Revising an antibody Fv against a bacterial Ig-like domain

The target was an Ig-like domain-containing protein from a Marinimicrobia bacterium.

Target sequence, possibly a single domain of the protein: MNNRIVPLLLFIGFAFWSCGNNAPVITSLTADPETTSIGGTVLLTCNAHDEEDESFDYTWDCTLGTIIGDGNTATWTAPDETGVFSISCEVMDSDHGNAIETIDIMVIMDIIAS

Starting Fv, with VH and VL each numbered sequentially: VH: QVQLQESGPGLVKPSETLSLTCTVSGGLNSGDRYSLGWIRQPPGKGLEWIGSILSSGLTLYNPSLKSRVTISVDTSKNQFSLKMNSMTAADTAVYYCARGQLRPRGGGGYSIPGDFDYWGQGTLVTVSS VL: QSALTQPPSVSGAPGQRVAISCTGSSANIGESNSVHWYQQLPRTAPKLLIYGNSNRPSGVPDRFSGSQSGTSASLVITGLQPEDEADYFCQSFDLITRALVFGTGTKVTVL

Backbone model:
Amino acid sequence: MNNRIVPLLLFIGFAFWSCGNNAPVITSLTADPETTSIGGTVLLTCNAHDEEDESFDYTWDCTLGTIIGDGNTATWTAPDETGVFSISCEVMDSDHGNAIETIDIMVIMDIIAS
Amino acid sequence: QVQLQESGPGLVKPSETLSLTCTVSGGLNSGDRYSLGWIRQPPGKGLEWIGSILSSGLTLYNPSLKSRVTISVDTSKNQFSLKMNSMTAADTAVYYCARGQLRPRGGGGYSIPGDFDYWGQGTLVTVSS
Amino acid sequence: QSALTQPPSVSGAPGQRVAISCTGSSANIGESNSVHWYQQLPRTAPKLLIYGNSNRPSGVPDRFSGSQSGTSASLVITGLQPEDEADYFCQSFDLITRALVFGTGTKVTVL
Repeated sequence: MNNRIVPLLLFIGFAFWSCGNNAPVITSLTADPETTSIGGTVLLTCNAHDEEDESFDYTWDCTLGTIIGDGNTATWTAPDETGVFSISCEVMDSDHGNAIETIDIMVIMDIIAS
Repeated sequence: QVQLQESGPGLVKPSETLSLTCTVSGGLNSGDRYSLGWIRQPPGKGLEWIGSILSSGLTLYNPSLKSRVTISVDTSKNQFSLKMNSMTAADTAVYYCARGQLRPRGGGGYSIPGDFDYWGQGTLVTVSS
Repeated sequence: QSALTQPPSVSGAPGQRVAISCTGSSANIGESNSVHWYQQLPRTAPKLLIYGNSNRPSGVPDRFSGSQSGTSASLVITGLQPEDEADYFCQSFDLITRALVFGTGTKVTVL
């Protein structure tokens, strides 16, 4: 049954069968709008693709403000401060390959006559 | 160490498109947080901001020019560009490229980009038939 | 017409103090929009002189100072020198137009 060549070939063959290009690719990360007011809301969409896996886990994070994700989309509520703030989307596939992208949103103050 | 140099035609005919390129010596590193801008100055007059593009790709345009302006960046060439359609005599000006650094704010994030600490020497663009 | 208003010219003798005003509105000068200042020597590009209302970049002499109050800003030059003869521009961000705006410019003359 087993000989020294067969185990070595199986070991080499096993290593060769490991998943190749597992990392997902983020094809776009968009924000609507890219400039908003204090407390304004921004809809984010992350599109990703993987040759082996079409099902992804999405993790959303922000430097400031509040982000609530729902799969490949998220709603960011701007903080009560003006500036430029970053939102990130990390995409993970079933093999724990990942990709991450970041987008900037400008937050300004609306001037509305009261 | 950062130096900016504008390049492009000095003469443009009415209705034609202006294309200018700015080369950034010292490079456009992806880890840096910067703002790249185009500003113009008609001879003997004041400064007018045309538009800016941040290192993240966020792009801002002067609303009065937005319909005919495109700013783009090519980090592999350390360059950014201005394209302005439908040139008229009113567009005759010295055109500057400029770079500013996004300034961190307390509490997180960056201040709204606005200041430019590196400027090119400027290039005169004349719109004449 | 989102321009910041500056006096067209100011003058002073060497050693004197001059001040340049920059007048805006709640849309472009306030707590959310810092004022920056540029010096433009004849036939040269503008040079950043003051950023964030009052900060001097490295290499700018301490005789240049900036301040902001309400919807106005001020650049002060103390100990005026012949090489300070230039055009000076303020700049901020206008919240209504969502644009960077420059002041109308002030020519400083050294007598």

All structures and binding effects here were predicted, not measured, and may be mistaken.

Step 1 changed VH leucine 60 to phenylalanine, in CDR-H2, and was predicted to be helpful. Leucine had rested against target Met106, and phenylalanine kept that partner. Aromatic rings often sit well beside methionine's flexible, sulfur-containing side chain, so the gain may have come from a better version of an existing contact. Elsewhere, VH Leu58 reached target Ile105, while VL Leu95 lost target Ile108. This design became the incumbent, the best so far and the basis for the next comparison.

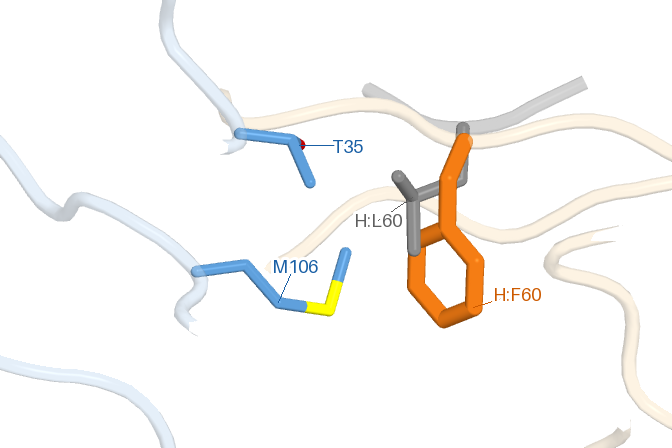
VH leucine 60 to phenylalanine, with the old side chain in gray, the new one in orange, and target Thr35 and Met106 in blue. Here and below, any dashes link polar atoms that lie close in one sampled model; the text goes by what most predictions agree on, which may be fewer bonds.

Step 2 combined VH glycine 107 to valine with VH proline 113 to valine, both in CDR-H3, and gave a much poorer predicted binder. VH Gly107 had only grazed target Leu64, whereas its replacement lay against target Glu81. VH Pro113 had brushed target Val84, and valine there found no lasting partner. Contacts formed elsewhere with target Met106 and Thr35, though VL Leu95 lost target Ile111. Glycine permits unusual backbone angles and proline restricts them, so either replacement could have disturbed the loop's shape. Neither was kept.

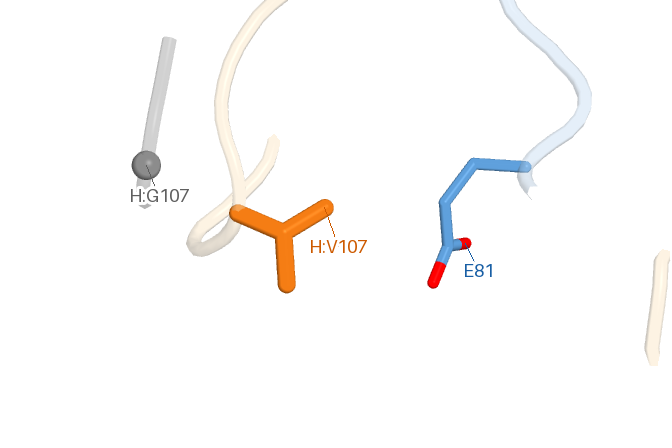
VH glycine 107 to valine, shown with target Glu81.

In step 3, VH arginine 105 to aspartate and VH glycine 107 to aspartate, also in CDR-H3, were together predicted to be deleterious. VH Arg105 had formed a salt bridge with target Glu81. Afterward, both new aspartates sat close to that glutamate, putting negative charges where a positive one had been. Repulsion was the likely cost, and it apparently outweighed a new backbone hydrogen bond from VH Gly108 to target Thr63. The blame could not be divided between the replacements, and the incumbent stood.

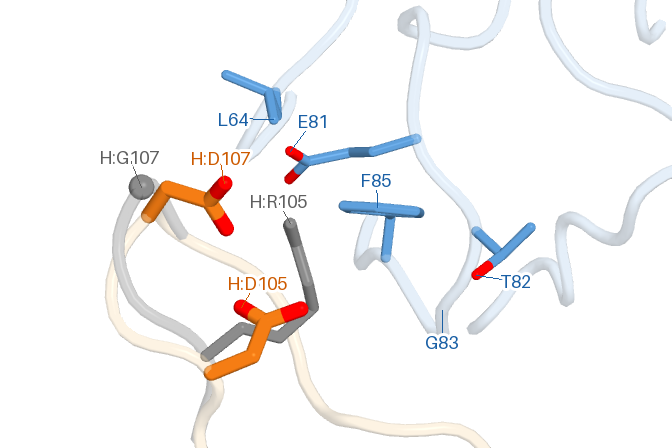
VH arginine 105 to aspartate and glycine 107 to aspartate, with target Leu64, Glu81, Thr82, Gly83 and Phe85.

Step 4 changed VH leucine 54 to histidine, in CDR-H2, and was predicted to be very harmful. The leucine had made a nonpolar contact with target Val84. With histidine, the Fv could not be placed reliably on the target, leaving no new contacts to interpret. A rigid, polar ring may have been a poor substitute for an aliphatic side chain beside valine. Leucine stayed.

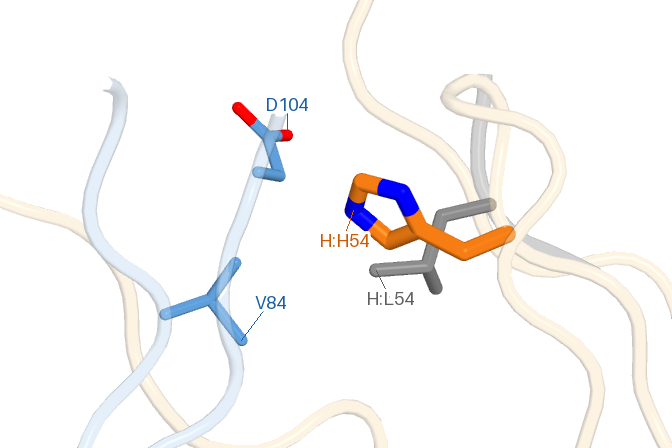
VH leucine 54 to histidine, shown with target Val84 and Asp104.

At step 5, VL phenylalanine 93 to tyrosine, in CDR-L3, was predicted to be neutral. Phenylalanine had leaned on target Ile108, which tyrosine only skimmed, and VL Leu95 lost its contact with target Ile111. Tyrosine adds just a hydroxyl to the ring, and this version of the interface seemed able to accommodate it without profiting from it. The incumbent retained phenylalanine.

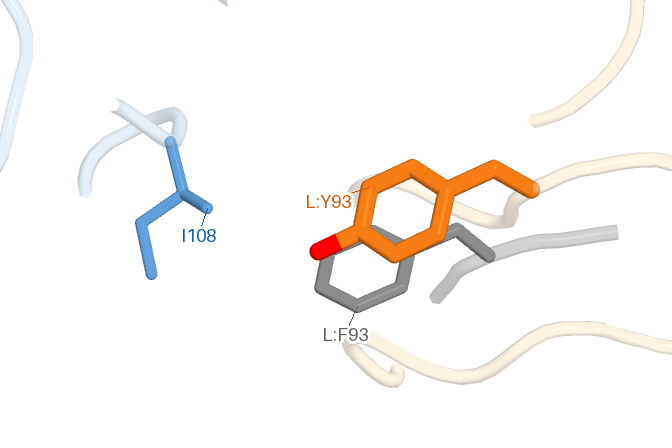
VL phenylalanine 93 to tyrosine, shown with target Ile108.

Step 6 paired VH tyrosine 110 to leucine, in CDR-H3, with VL serine 26 to phenylalanine, in CDR-L1, and the result was a far poorer predicted binder. The hydrogen bond between the backbones of VH residue 110 and target Val84 survived, as such bonds can when a side chain changes. VL Phe26 made fuller contact with target Ile111 than serine had, and VL Leu95 regained target Ile108, although VH Leu58 lost target Ile105. These contacts did not explain so large a decline. Both replacements were dropped.

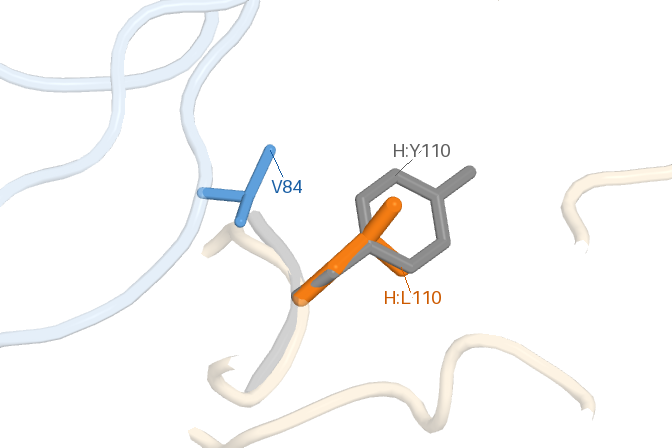
VH tyrosine 110 to leucine, shown with target Val84.

Step 7 changed VH leucine 54 to isoleucine and VH serine 56 to aspartate, both in CDR-H2, a combination predicted to be harmful. VH Ser56 had hydrogen-bonded to target Asp104; aspartate gave up that bond and brought a like charge alongside it. Meanwhile, leucine's contact with target Val84 gave way to glancing touches by isoleucine on target Val84, Asp104 and Met106. Charge repulsion, a looser fit from the differently branched side chain, or both could have been responsible. The incumbent was unchanged.

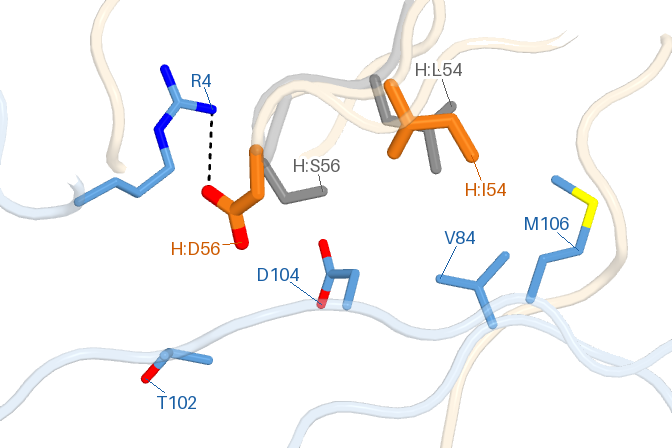
VH serine 56 to aspartate and leucine 54 to isoleucine, with target Arg4, Val84, Thr102, Asp104 and Met106.

In step 8, VH arginine 33 to valine, in CDR-H1, produced a poorer predicted binder. The arginine had made a salt bridge with target Asp104, while the short, uncharged valine had no consistent contact with the target. Because this replacement came alone, it suggested that the charge pair mattered in itself: removing an attraction was costly even with no repulsion added. Arginine was retained.

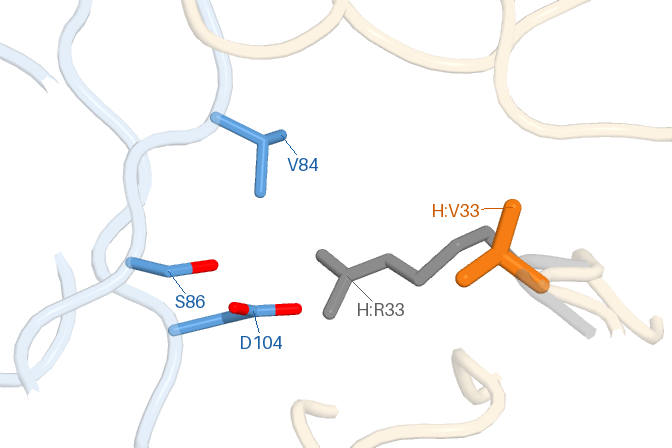
VH arginine 33 to valine, shown with target Val84, Ser86 and Asp104.

Step 9 joined VH leucine 58 to phenylalanine, in CDR-H2, with VH isoleucine 112 to threonine, in CDR-H3, and was predicted to be beneficial. VH Leu58 had touched target Asp104, Ile105 and Met106; the ring kept the first and last of these and exchanged Ile105 for target Glu34. VH Thr112 lay against target Gly83, as isoleucine had. Other contacts shifted too. VH Pro113 met target Met106, VL Phe93 switched from target Ile108 to the same methionine, and VL Leu95 lost target Ile111 but gained target Thr82.

A fuller enclosure of target Met106 by nonpolar rings was a plausible reason for the gain, though neither replacement could be credited alone. Both were carried forward, alongside VH Phe60, in the new incumbent.

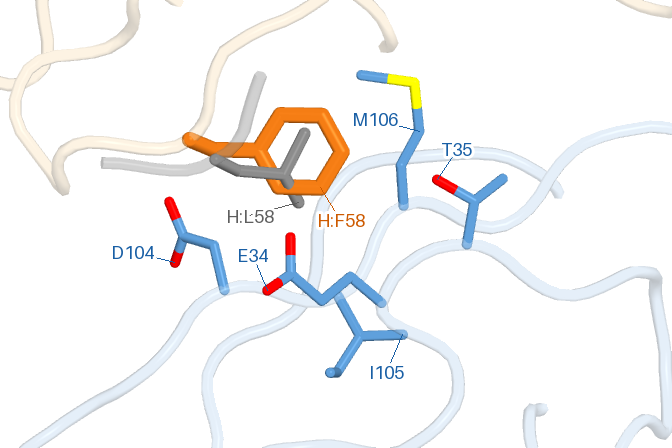
VH leucine 58 to phenylalanine, with target Glu34, Thr35, Asp104, Ile105 and Met106.

Step 10 brought together VH serine 35 to asparagine, in CDR-H1, and VL phenylalanine 93 to tyrosine, and was predicted to be strongly deleterious. VH Ser35 had had no regular partner on the target, whereas VL Phe93 now lay against target Met106. The variant yielded no dependable arrangement of the complex. A larger residue at VH position 35 might have crowded the Fv internally, or the tyrosine hydroxyl might have disturbed the methionine's surroundings, but this step could not distinguish the two. Neither replacement was adopted.

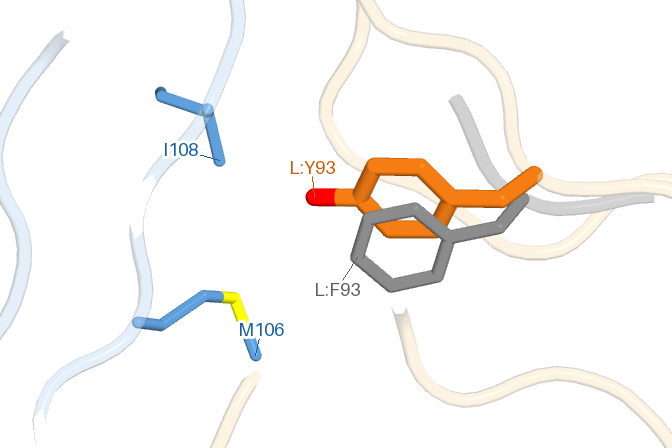
VL phenylalanine 93 to tyrosine, shown with target Met106 and Ile108.

At step 11, VH phenylalanine 60 to tryptophan, in CDR-H2, and VL arginine 98 to tyrosine, in CDR-L3, made a much poorer predicted binder. Tryptophan still touched target Met106. VL Arg98 had hydrogen-bonded to target Thr35 and lain along target Thr35, Met106 and Ile108; tyrosine lost both the hydrogen bond and the methionine contact. The backbone bond between VL Leu95 and target Met109 also disappeared, and VH Thr112 shifted from target Gly83 to Thr82. The bulky rings may have reseated the interface, and new contacts, including a backbone hydrogen bond between VL Ser32 and target Thr82, evidently did not compensate. The incumbent held.

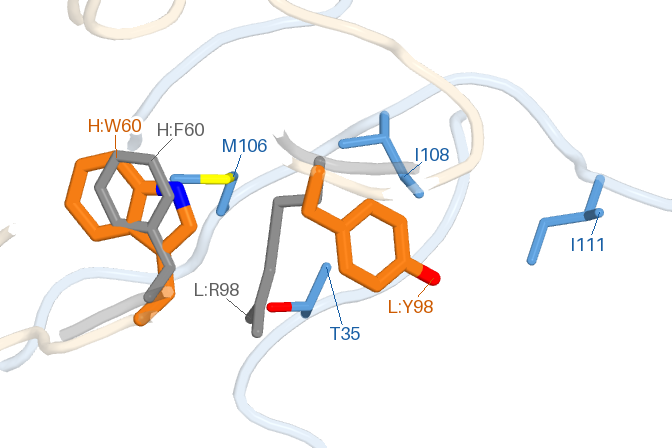
VL arginine 98 to tyrosine and VH phenylalanine 60 to tryptophan, with target Thr35, Met106, Ile108 and Ile111.

Step 12 changed VH glycine 109 to serine, in CDR-H3, and VL leucine 95 to glycine, in CDR-L3, and was predicted to be very harmful. VH Gly109 had been in faint contact with target Thr63, Val84 and Phe85. VL Leu95 had nestled against target Thr82 and Met109 while bonding to the latter's backbone. No trustworthy binding geometry emerged for the variant. Adding a side chain so near the target could have hurt, as could removing the leucine's, and both replacements were discarded.

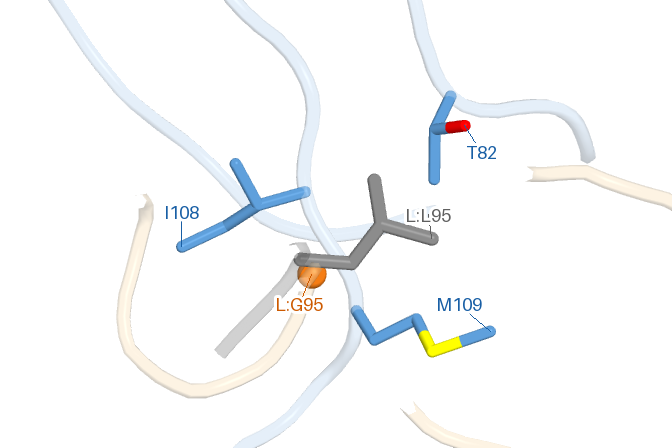
VL leucine 95 to glycine, shown with target Thr82, Ile108 and Met109.

In step 13, VH aspartate 32 to serine, in CDR-H1, was predicted to be harmless, with no real gain. Neither side chain engaged the target persistently, which probably explained why removing the charge mattered so little, even next door to the salt-bridging VH Arg33. The incumbent kept its aspartate.

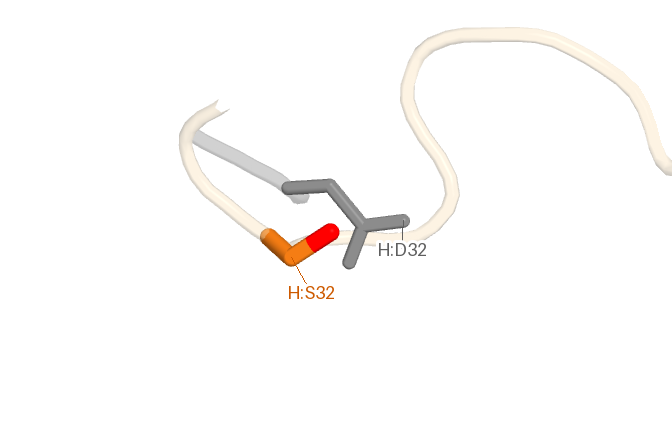
VH aspartate 32 to serine, with no target residue near enough to be drawn.

Step 14 made the replacement of VL leucine 95 to glycine by itself, and it was predicted to be strongly deleterious. Glycine preserved the backbone hydrogen bond with target Met109 but lost the close fit against target Thr82 and Met109. New contacts of VH Pro113 with target Val84 and VL Phe93 with target Ile108 did not make up for it. The leucine side chain thus appeared important, for covering the target surface or for steadying the loop. Its loss could have sufficed for the decline in step 12, although the serine's effect there remained unknown. Leucine stayed.

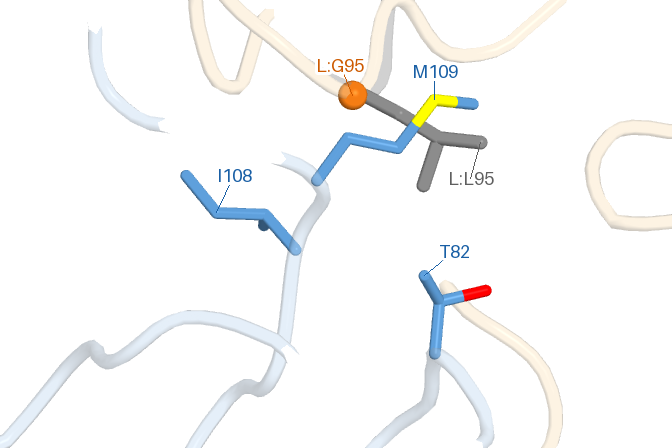
VL leucine 95 to glycine, beside target Thr82, Ile108 and Met109.

Step 15 applied VL phenylalanine 93 to tyrosine alone to the incumbent and gave a far poorer predicted binder. Phenylalanine had touched target Met106; with tyrosine, the complex could not be modelled with confidence. The same replacement had been neutral in step 5, when the ring contacted target Ile108 instead. The rearrangement in step 9 may have left no room for a hydroxyl, or no partner for it, so the earlier tolerance did not transfer. This also suggested that step 10 could have declined without its asparagine. Phenylalanine was retained.

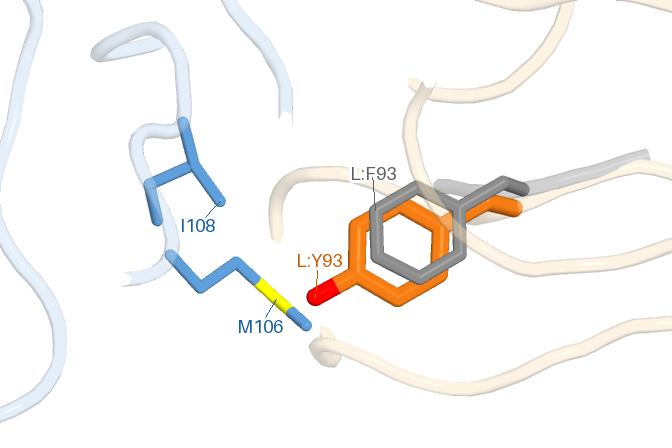
VL phenylalanine 93 to tyrosine, beside target Met106 and Ile108.

In step 16, VH arginine 105 to aspartate on its own was predicted to be harmful. Arginine had lain against target Glu81 and Phe85 and formed a salt bridge with the glutamate. Aspartate lost these interactions and placed a negative charge near target Glu81. As in step 3, VH Gly108 gained a backbone hydrogen bond to target Thr63 without rescuing the design. Reversing this charge therefore seemed costly even without a second aspartate, and the incumbent remained.

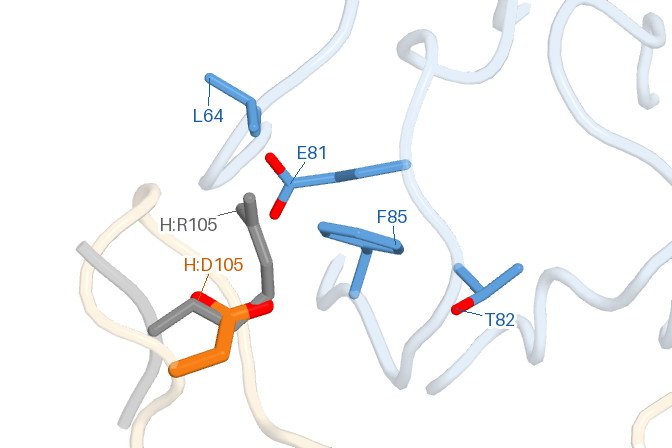
VH arginine 105 to aspartate, with target Leu64, Glu81, Thr82 and Phe85.

The best design overall was the incumbent from step 9, a far better predicted binder than the start. It carried VH leucine 58 to phenylalanine, VH leucine 60 to phenylalanine and VH isoleucine 112 to threonine, with VL unchanged.

Final Fv: VH: QVQLQESGPGLVKPSETLSLTCTVSGGLNSGDRYSLGWIRQPPGKGLEWIGSILSSGFTFYNPSLKSRVTISVDTSKNQFSLKMNSMTAADTAVYYCARGQLRPRGGGGYSTPGDFDYWGQGTLVTVSS VL: QSALTQPPSVSGAPGQRVAISCTGSSANIGESNSVHWYQQLPRTAPKLLIYGNSNRPSGVPDRFSGSQSGTSASLVITGLQPEDEADYFCQSFDLITRALVFGTGTKVTVL

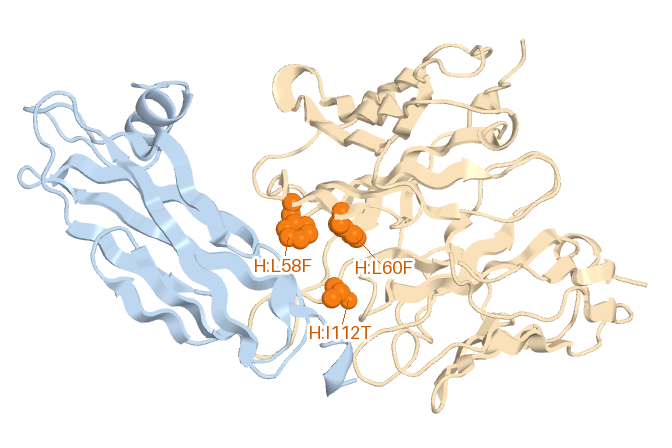
The whole final complex, with the target in pale blue, the Fv in pale orange, and side chains that differ from the start as orange spheres.

Against this target, the predictions favored a nonpolar enclosure for target Met106, built from VH Phe58, VH Phe60, VH Pro113 and VL Phe93. Only VH Phe60 was shown to help on its own; VH Phe58 came together with VH Thr112. Around that center, they favored leucine at VH 54 against target Val84 and at VL 95 against target Thr82 and Met109. The target's acidic residues were best met by complementary partners: VH Arg105 for target Glu81, and VH Arg33 for target Asp104. The hydrogen bonds of VH Ser56 to target Asp104, VL Arg98 to target Thr35 and the VH Tyr110 backbone to target Val84 also belonged to the favored interface, though those positions were changed only in paired replacements.

The predictions argued against acidic side chains near target Glu81 and probably Asp104, against giving up either salt bridge, and against histidine at VH 54 or glycine at VL 95. Tyrosine at VL 93 was disfavored once that position contacted target Met106. More tentatively, because the evidence came from pairs, they favored leaving VH Gly107, Gly109 and Pro113 alone and enlarging VH position 60 no further than phenylalanine.